Designing a small binder for 5-hydroxyisourate hydrolase

The starting design is a 76-residue minibinder that lays a strand and two helices against its target, 5-hydroxyisourate hydrolase.

Target sequence: MLFKMFGSQMISLLLLIPLTTWSASVPMVSISSHVLDTTIGKPAEGVMIVSHLLEGKIWKEIGTTFTGKDGRVKSVSPQFLLRNGTYKLFFDVESYFNKTGVESFYPYVEVVFKVNEPVHYHIPLTVTPYSYSTYRGS

Starting binder: QWVFTVSPFDAKDEKQWKVLAKSAKGMAKLLKNEPDLTADEKEFLRKEAQAQIKVIEKIPKGRAAFDDEMEKLDDQ

Here is the predicted structure of the unmutated complex.
Amino acid sequence: MLFKMFGSQMISLLLLIPLTTWSASVPMVSISSHVLDTTIGKPAEGVMIVSHLLEGKIWKEIGTTFTGKDGRVKSVSPQFLLRNGTYKLFFDVESYFNKTGVESFYPYVEVVFKVNEPVHYHIPLTVTPYSYSTYRGS
Amino acid sequence: QWVFTVSPFDAKDEKQWKVLAKSAKGMAKLLKNEPDLTADEKEFLRKEAQAQIKVIEKIPKGRAAFDDEMEKLDDQ
């Protein structure tokens, strides 16, 4: 009996375990938004959303997106692999209202939330020039 | 959970709570006209509109502004 036979089997086992285990078992975080303009009763098209991940004490910008005609963004950070952490969405509501000559009380709205599980998070916003609301659905 | 902030930070400012009255009507418009709302979004809008109406009813000028918005013909 010689070490050479066991060495070959050990290498093969190591190569299989990391590749299959990691690939098959990692669900992903995703973050979407939907902006509704309740003063006109329509989706808010063209709202800039800047997403951030908290790293230490610094907000790292991870994406810039704009709401579509339906007021939606499917992913706030389409080029960034999301993970657990603390996130902030910055909504440029003032620029949105300015497009139609409406003065907004809010220069922007920020929503800060924790991501603790590798699931989908939906962060909606309803807006008027003087109010906003947000929630997370079940 | 949801968090709603409605702040007519000056109840004497007619412009601000007229916008609140428009918002309650606008939520009804969204529920009627937007085909791609999820069940959660619909439930939120219904509850939020009810909450805004309750706030408006406690403000004398707010109630009159709301009644005026509801009397306007729907431009459907």

The binder's opening strand pairs, backbone to backbone, with target Tyr132, Thr134 and Arg136. Its first helix runs from target Tyr130 past Thr38 to Leu36 and Gly41. From its second helix, Phe44 rests on the target's sheet, while Glu41 meets target His34, His122 and Arg72. Every structure and outcome here is computed, with nothing measured in a laboratory. Replacements are always in the binder, each made on the best version so far, called the working design.

1. Do you expect valine 19 to phenylalanine, with leucine 45 to arginine, to hold the target more firmly than the starting design does? No, far less firmly, by prediction. Binder Val19 lies against target Thr128 and Tyr130, and binder Leu45 against target Leu36. The new design cannot be placed reliably, so crowding by the ring and burial of a charge are only possible explanations.

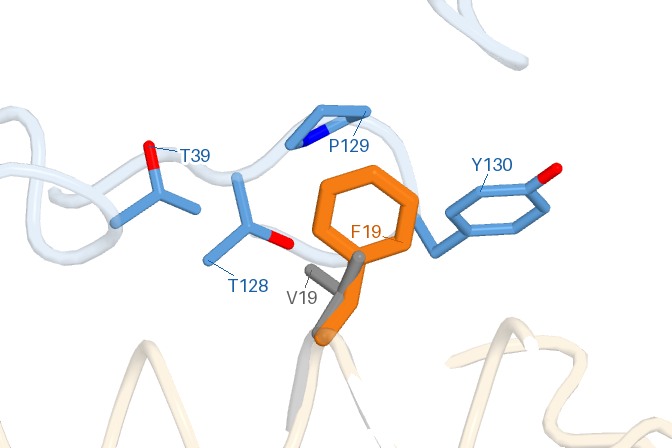
Valine 19 to phenylalanine near target Thr128 and Tyr130, with the old side chain gray, the new one orange and target residues blue. In every panel, a dashed line is a polar contact in that particular model; the text counts only contacts that most of the models share.

2. Does serine 23 to aspartate weaken the interaction? Yes, the predicted interaction weakens. Aspartate keeps serine's hydrogen bond to target Thr38 and also touches Thr128, but binder Gln16, Val19 and Leu45 each lose packing. A larger, charged group here may disturb how the helices sit.

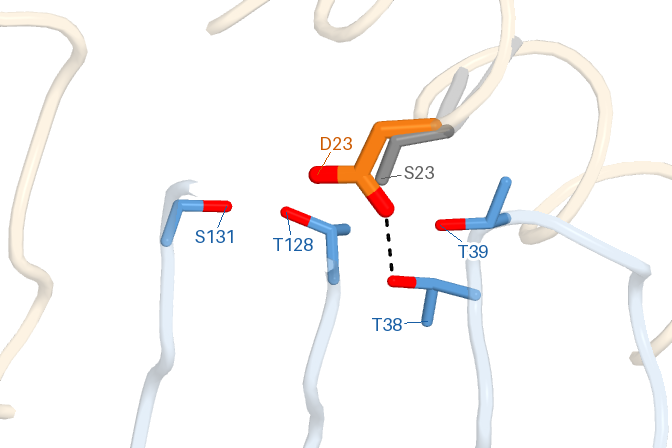
Serine 23 to aspartate, beside target Thr38 and Thr128.

3. Imagine the working design with phenylalanine 4 to asparagine and leucine 30 to tryptophan. How does its affinity compare? Predicted affinity is much lower. Binder Phe4 rests on target Ser133, which asparagine hardly reaches. Tryptophan keeps leucine's contacts with target Leu36, Gly41 and Lys42 and spreads to their neighbours, while binder Glu34 loses target Pro43. Either replacement could be responsible.

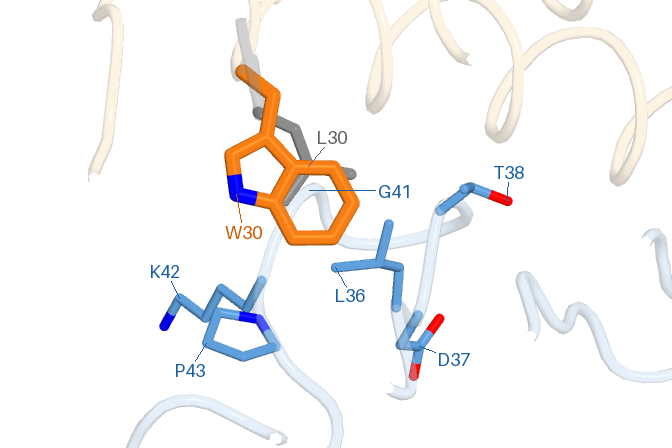
Leucine 30 to tryptophan, among target Leu36, Gly41, Lys42 and Pro43.

4. True or false: serine 23 to leucine, with aspartate 40 to leucine, boosts affinity? False; computed affinity falls sharply. Binder Leu23 touches target Thr38 and Thr128 but cannot supply serine's hydrogen bond. Binder position 40 goes from grazing the target's tail to having no lasting contact. Position 23 seems the likelier cause, though the pair is not separated.

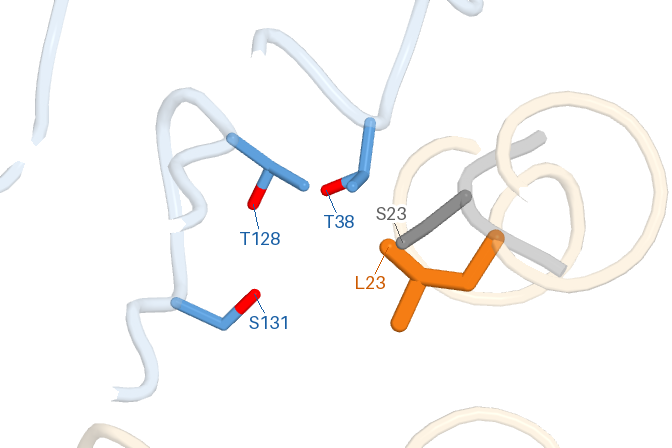
Serine 23 to leucine, with target Thr38, Thr128 and Ser131.

5. Tell me, does serine 7 to phenylalanine, with leucine 30 to tyrosine, compromise binding? Yes, modelled binding suffers. Binder Phe7, like the serine, only skims the target around Tyr130. Binder Tyr30 adds a hydrogen bond and packing to target His34, while binder Glu41 stops packing there. The new contact may come at the expense of an existing one.

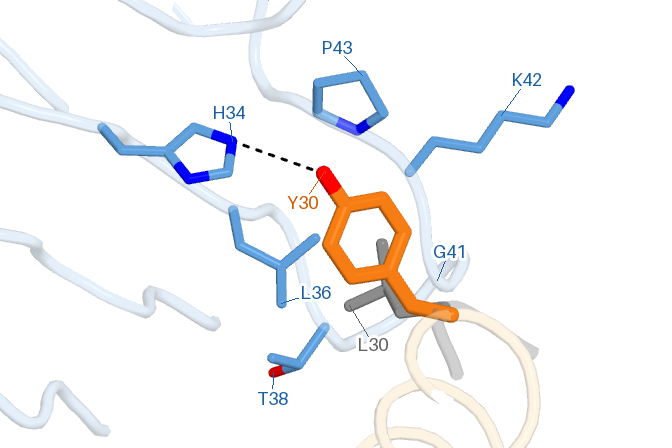
Leucine 30 to tyrosine, near target His34, Leu36 and Pro43.

6. I wonder, does glutamine 1 to tyrosine, with leucine 30 to threonine, leave the target more firmly bound? No, the predicted hold is looser. Binder position 1 trades a backbone hydrogen bond with target Arg136 for packing on Tyr135. Binder Thr30 keeps target Leu36 and bonds to the Gly41 backbone, but gives up leucine's packing on Gly41 and Lys42. Either trade may be costly.

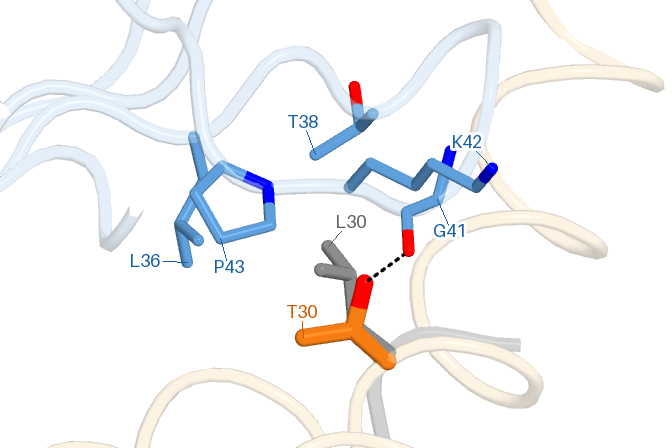
Leucine 30 to threonine, beside target Leu36, Gly41 and Lys42.

7. Does leucine 30 to asparagine, with aspartate 36 to leucine, weaken the interaction? Yes, greatly, according to the prediction. The pair removes binder Leu30's nonpolar packing and alters the loop residue whose backbone bonds to target Arg72. No dependable arrangement emerges, so there are no new contacts to explain the result.

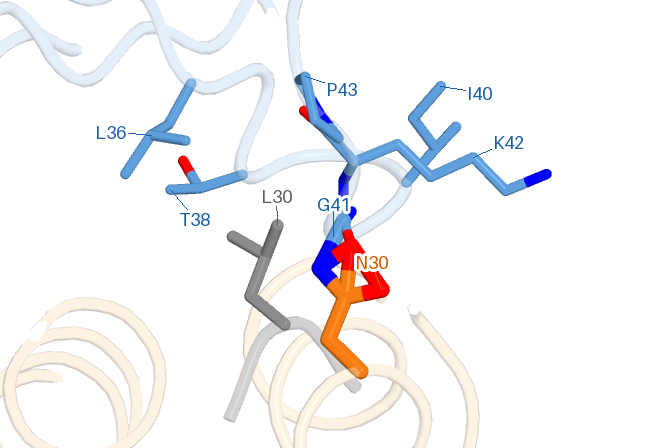
Leucine 30 to asparagine, with target Leu36, Gly41 and Lys42.

8. Picture a design differing only by valine 6 to alanine and leucine 45 to phenylalanine. Where does its affinity stand? Far lower, as computed. Binder position 6 loses its faint touch on target Ser131. Binder Phe45 keeps target Leu36 and adds Thr126, while binder Glu41 shifts its packing from target His34 to Tyr135. Perhaps the ring displaces the helix, or alanine supports the strand less well than branched valine.

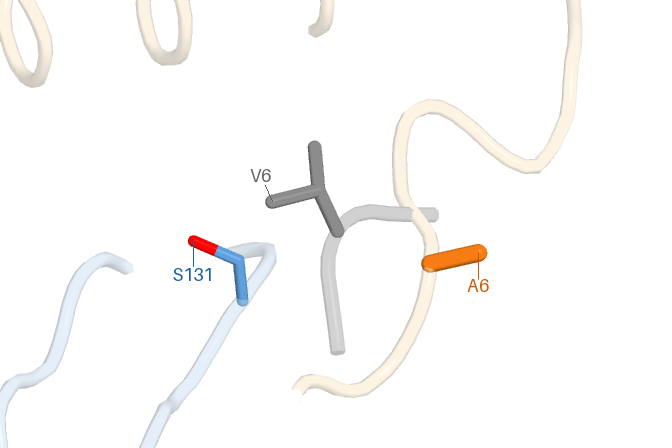
Valine 6 to alanine, beside target Ser131.

9. True or false: glutamine 16 to methionine raises affinity? True, predicted affinity goes up, and this becomes the working design. Both side chains lie on target Tyr130, but flexible, nonpolar methionine plausibly suits an aromatic face better than an amide does. Binder Phe4, Thr5 and Ser7 also gain packing on target Ser131, Tyr132 and Phe105, respectively.

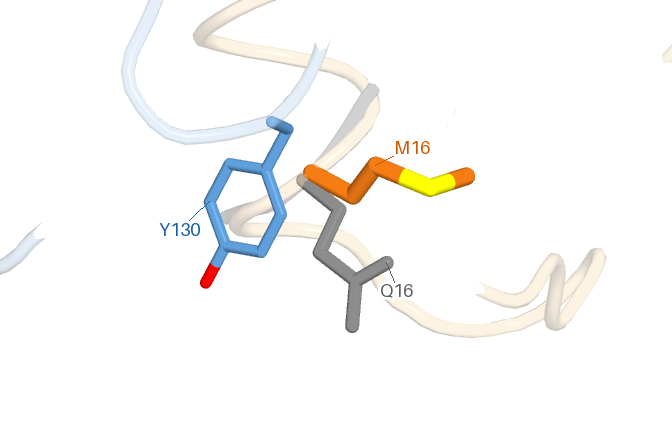
Glutamine 16 to methionine, beside target Tyr130.

10. Can you tell me whether glutamate 48 to phenylalanine compromises binding? Predicted binding is intact, at about the same level, and the working design stays as it is. A hydrogen bond to target Ser133 becomes ring packing, while binder Phe44 loses target Thr126 and Ser133. The neighbouring rings may compete for one surface.

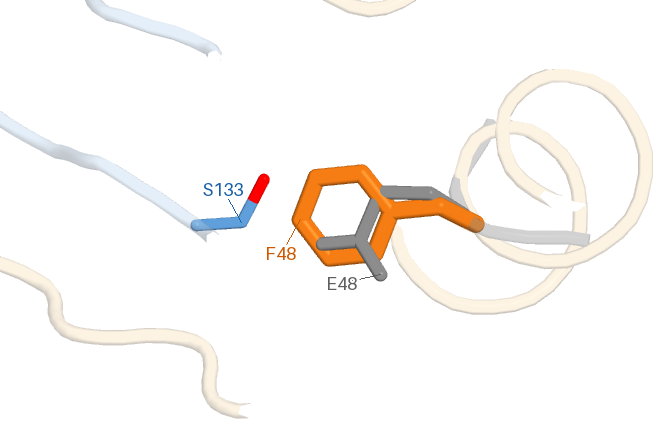
Glutamate 48 to phenylalanine, beside target Ser133.

11. What is your view: does leucine 30 to methionine, with glutamate 34 to tyrosine, give a firmer hold? No, the modelled hold is less firm. Methionine keeps leucine's partners, and tyrosine adds target Lys42 to the existing Pro43 contact. However, binder Lys29 loses target Ile40 and Gly41, and binder Ser7 its hydrogen bond to target Tyr106. The cost may lie in these indirect changes.

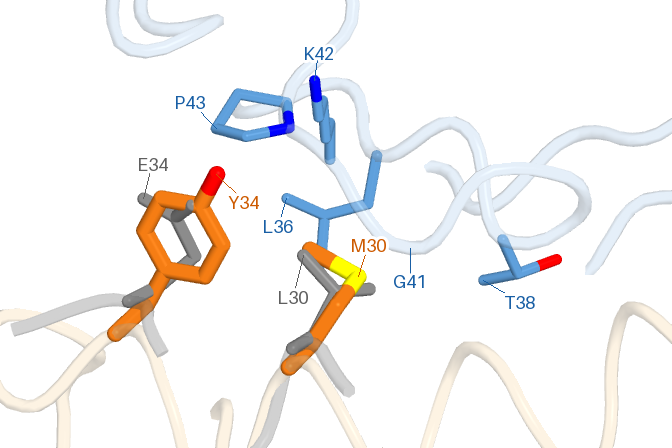
Leucine 30 to methionine and glutamate 34 to tyrosine, near target Leu36, Lys42 and Pro43.

12. Is the interaction weakened by lysine 22 to proline together with serine 23 to glycine? Yes, it is predicted to weaken severely. Binder Lys22's packing on target Thr39 and binder Ser23's hydrogen bond to target Thr38 give way to glancing contacts, and the strand pairing rearranges. Proline and glycine both tend to destabilize helices, which may explain such widespread change.

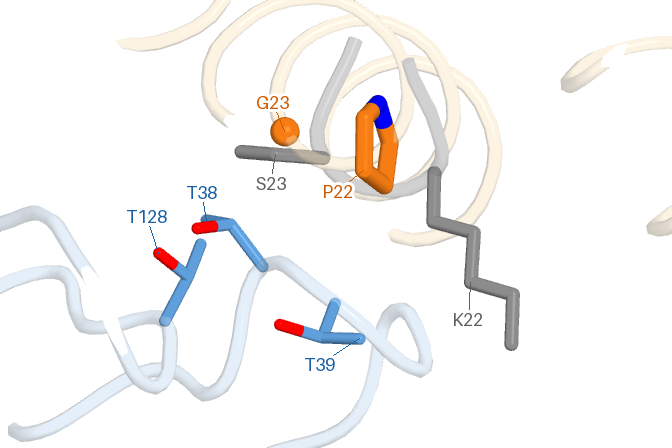
Lysine 22 to proline and serine 23 to glycine, near target Thr38, Thr39 and Thr128.

13. Suppose we combine phenylalanine 44 to leucine with glutamate 48 to phenylalanine. How does affinity compare? It is predicted to be higher, and both replacements join the working design. Binder Leu44 keeps target Thr126, Ser133 and Tyr135 and adds Pro124 and Thr134. In place of glutamate's hydrogen bond, binder Phe48 spreads across target Thr38, Thr126, Thr128 and Ser131 through Ser133. Since Phe48 alone changes little, the smaller leucine probably gives the ring room. Leucine alone is untested.

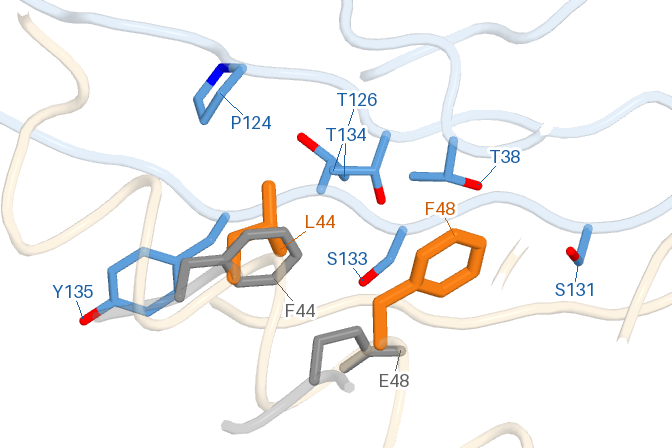
Phenylalanine 44 to leucine and glutamate 48 to phenylalanine, with target Pro124, Thr126, Ser133 and Tyr135.

14. True or false: serine 7 to alanine, with methionine 27 to serine, increases affinity? True, computed affinity rises, and both are carried forward. Binder Ala7 retains packing on target Phe105 and Tyr130 and the backbone bond to Tyr130, but loses the bond to Tyr106. Binder Ser27 scarcely reaches target Thr38, where methionine rests. Although binder Val3 gains packing on target Arg136, the contacts do not readily explain the improvement.

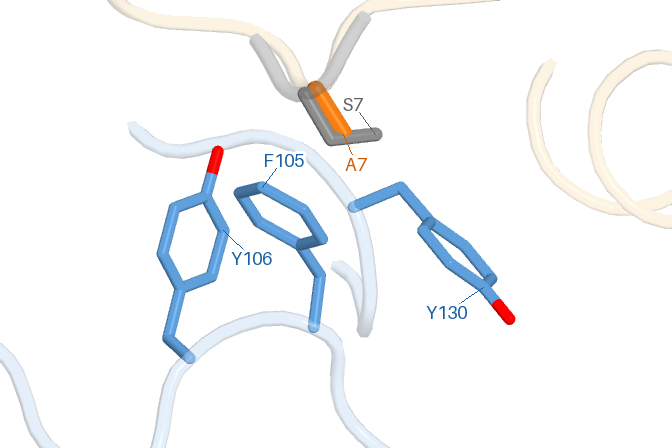
Serine 7 to alanine, among target Phe105, Tyr106 and Tyr130.

15. Tell me, does leucine 44 to glutamine compromise binding? Yes, predicted binding suffers badly. Glutamine forms hydrogen bonds to target Thr126 and Ser133, but of leucine's broad packing only the Tyr135 contact survives. Despite its hydroxyl groups, this patch appears to prefer nonpolar cover, perhaps because the new bonds cannot repay the cost of stripping water from an amide.

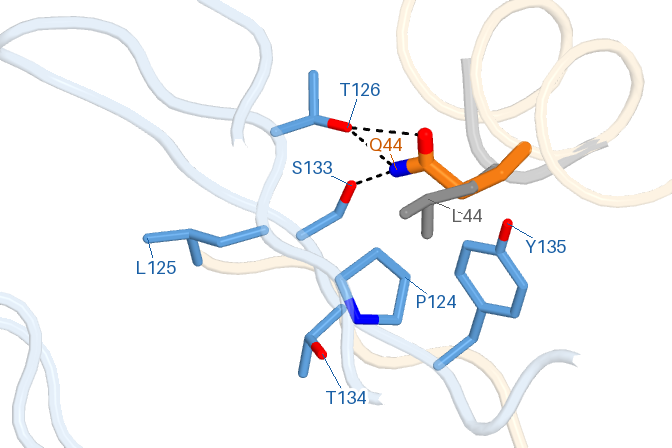
Leucine 44 to glutamine, near target Thr126, Ser133 and Tyr135.

16. Would you expect a firmer grip from alanine 7 to serine with glutamate 41 to aspartate? The computed grip is far weaker. Binder Ser7 regains its backbone bond to target Tyr106. Binder Asp41 still bonds to target His34 and His122 but, being shorter, misses the salt bridge to Arg72. Binder Lys15 also loses target Glu103 and Tyr130. The missing charge pairs are plausible causes, though neither replacement is tested alone.

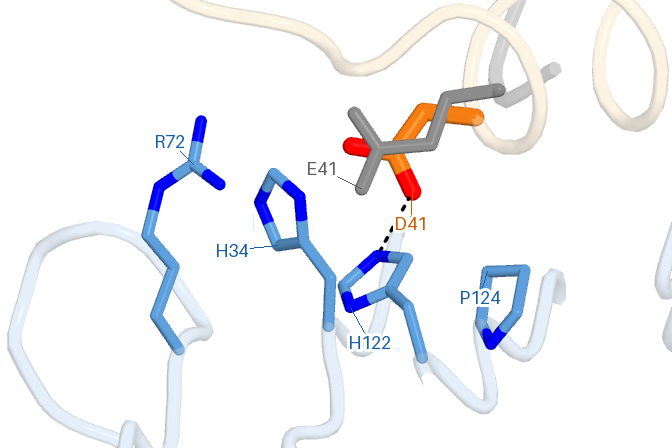
Glutamate 41 to aspartate, among target His34, Arg72 and His122.

17. Does lysine 29 to glutamate, with glutamate 43 to lysine, weaken the interaction? No, the predicted interaction is essentially unaffected, and the working design is unchanged. Binder position 29 goes from resting on target Gly41 to brushing it, and position 43 only grazes target Tyr135 either way. Both charges probably remain exposed to water, making their reversal tolerable.

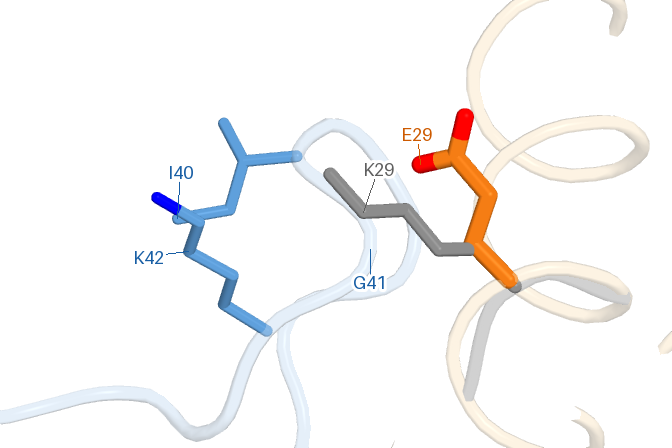
Lysine 29 to glutamate, beside target Ile40, Gly41 and Lys42.

The best design overall is design 14, predicted to bind far better than the start. It carries glutamine 16 to methionine, phenylalanine 44 to leucine, glutamate 48 to phenylalanine, serine 7 to alanine and methionine 27 to serine.

Final binder: QWVFTVAPFDAKDEKMWKVLAKSAKGSAKLLKNEPDLTADEKELLRKFAQAQIKVIEKIPKGRAAFDDEMEKLDDQ

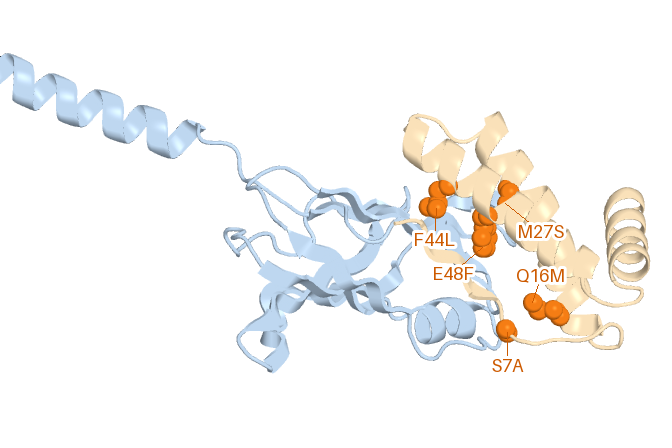
The whole final complex, with the target pale blue, the binder pale orange and side chains that differ from the start as orange spheres.

What, then, does this target want? The predictions favor a binder strand paired along target Tyr132 to Arg136, with fitted nonpolar packing beside it: binder Leu44 and Phe48 together on the sheet, and binder Met16 on target Tyr130. They also favor small, hydrogen-bonding Ser23 facing target Thr38. On the less certain evidence of paired replacements, the binder does well with small residues at 7 and 27, aliphatic Val19, Leu30 and Leu45, and a glutamate at 41 long enough to reach target Arg72.

The predictions argue against a polar amide at binder position 44, larger side chains at 23, and helix breakers at 22 and 23. Every design replacing binder Leu30 also fares worse, though always with a second replacement present. Above all, they discourage gaining a local contact at the price of the packing around it.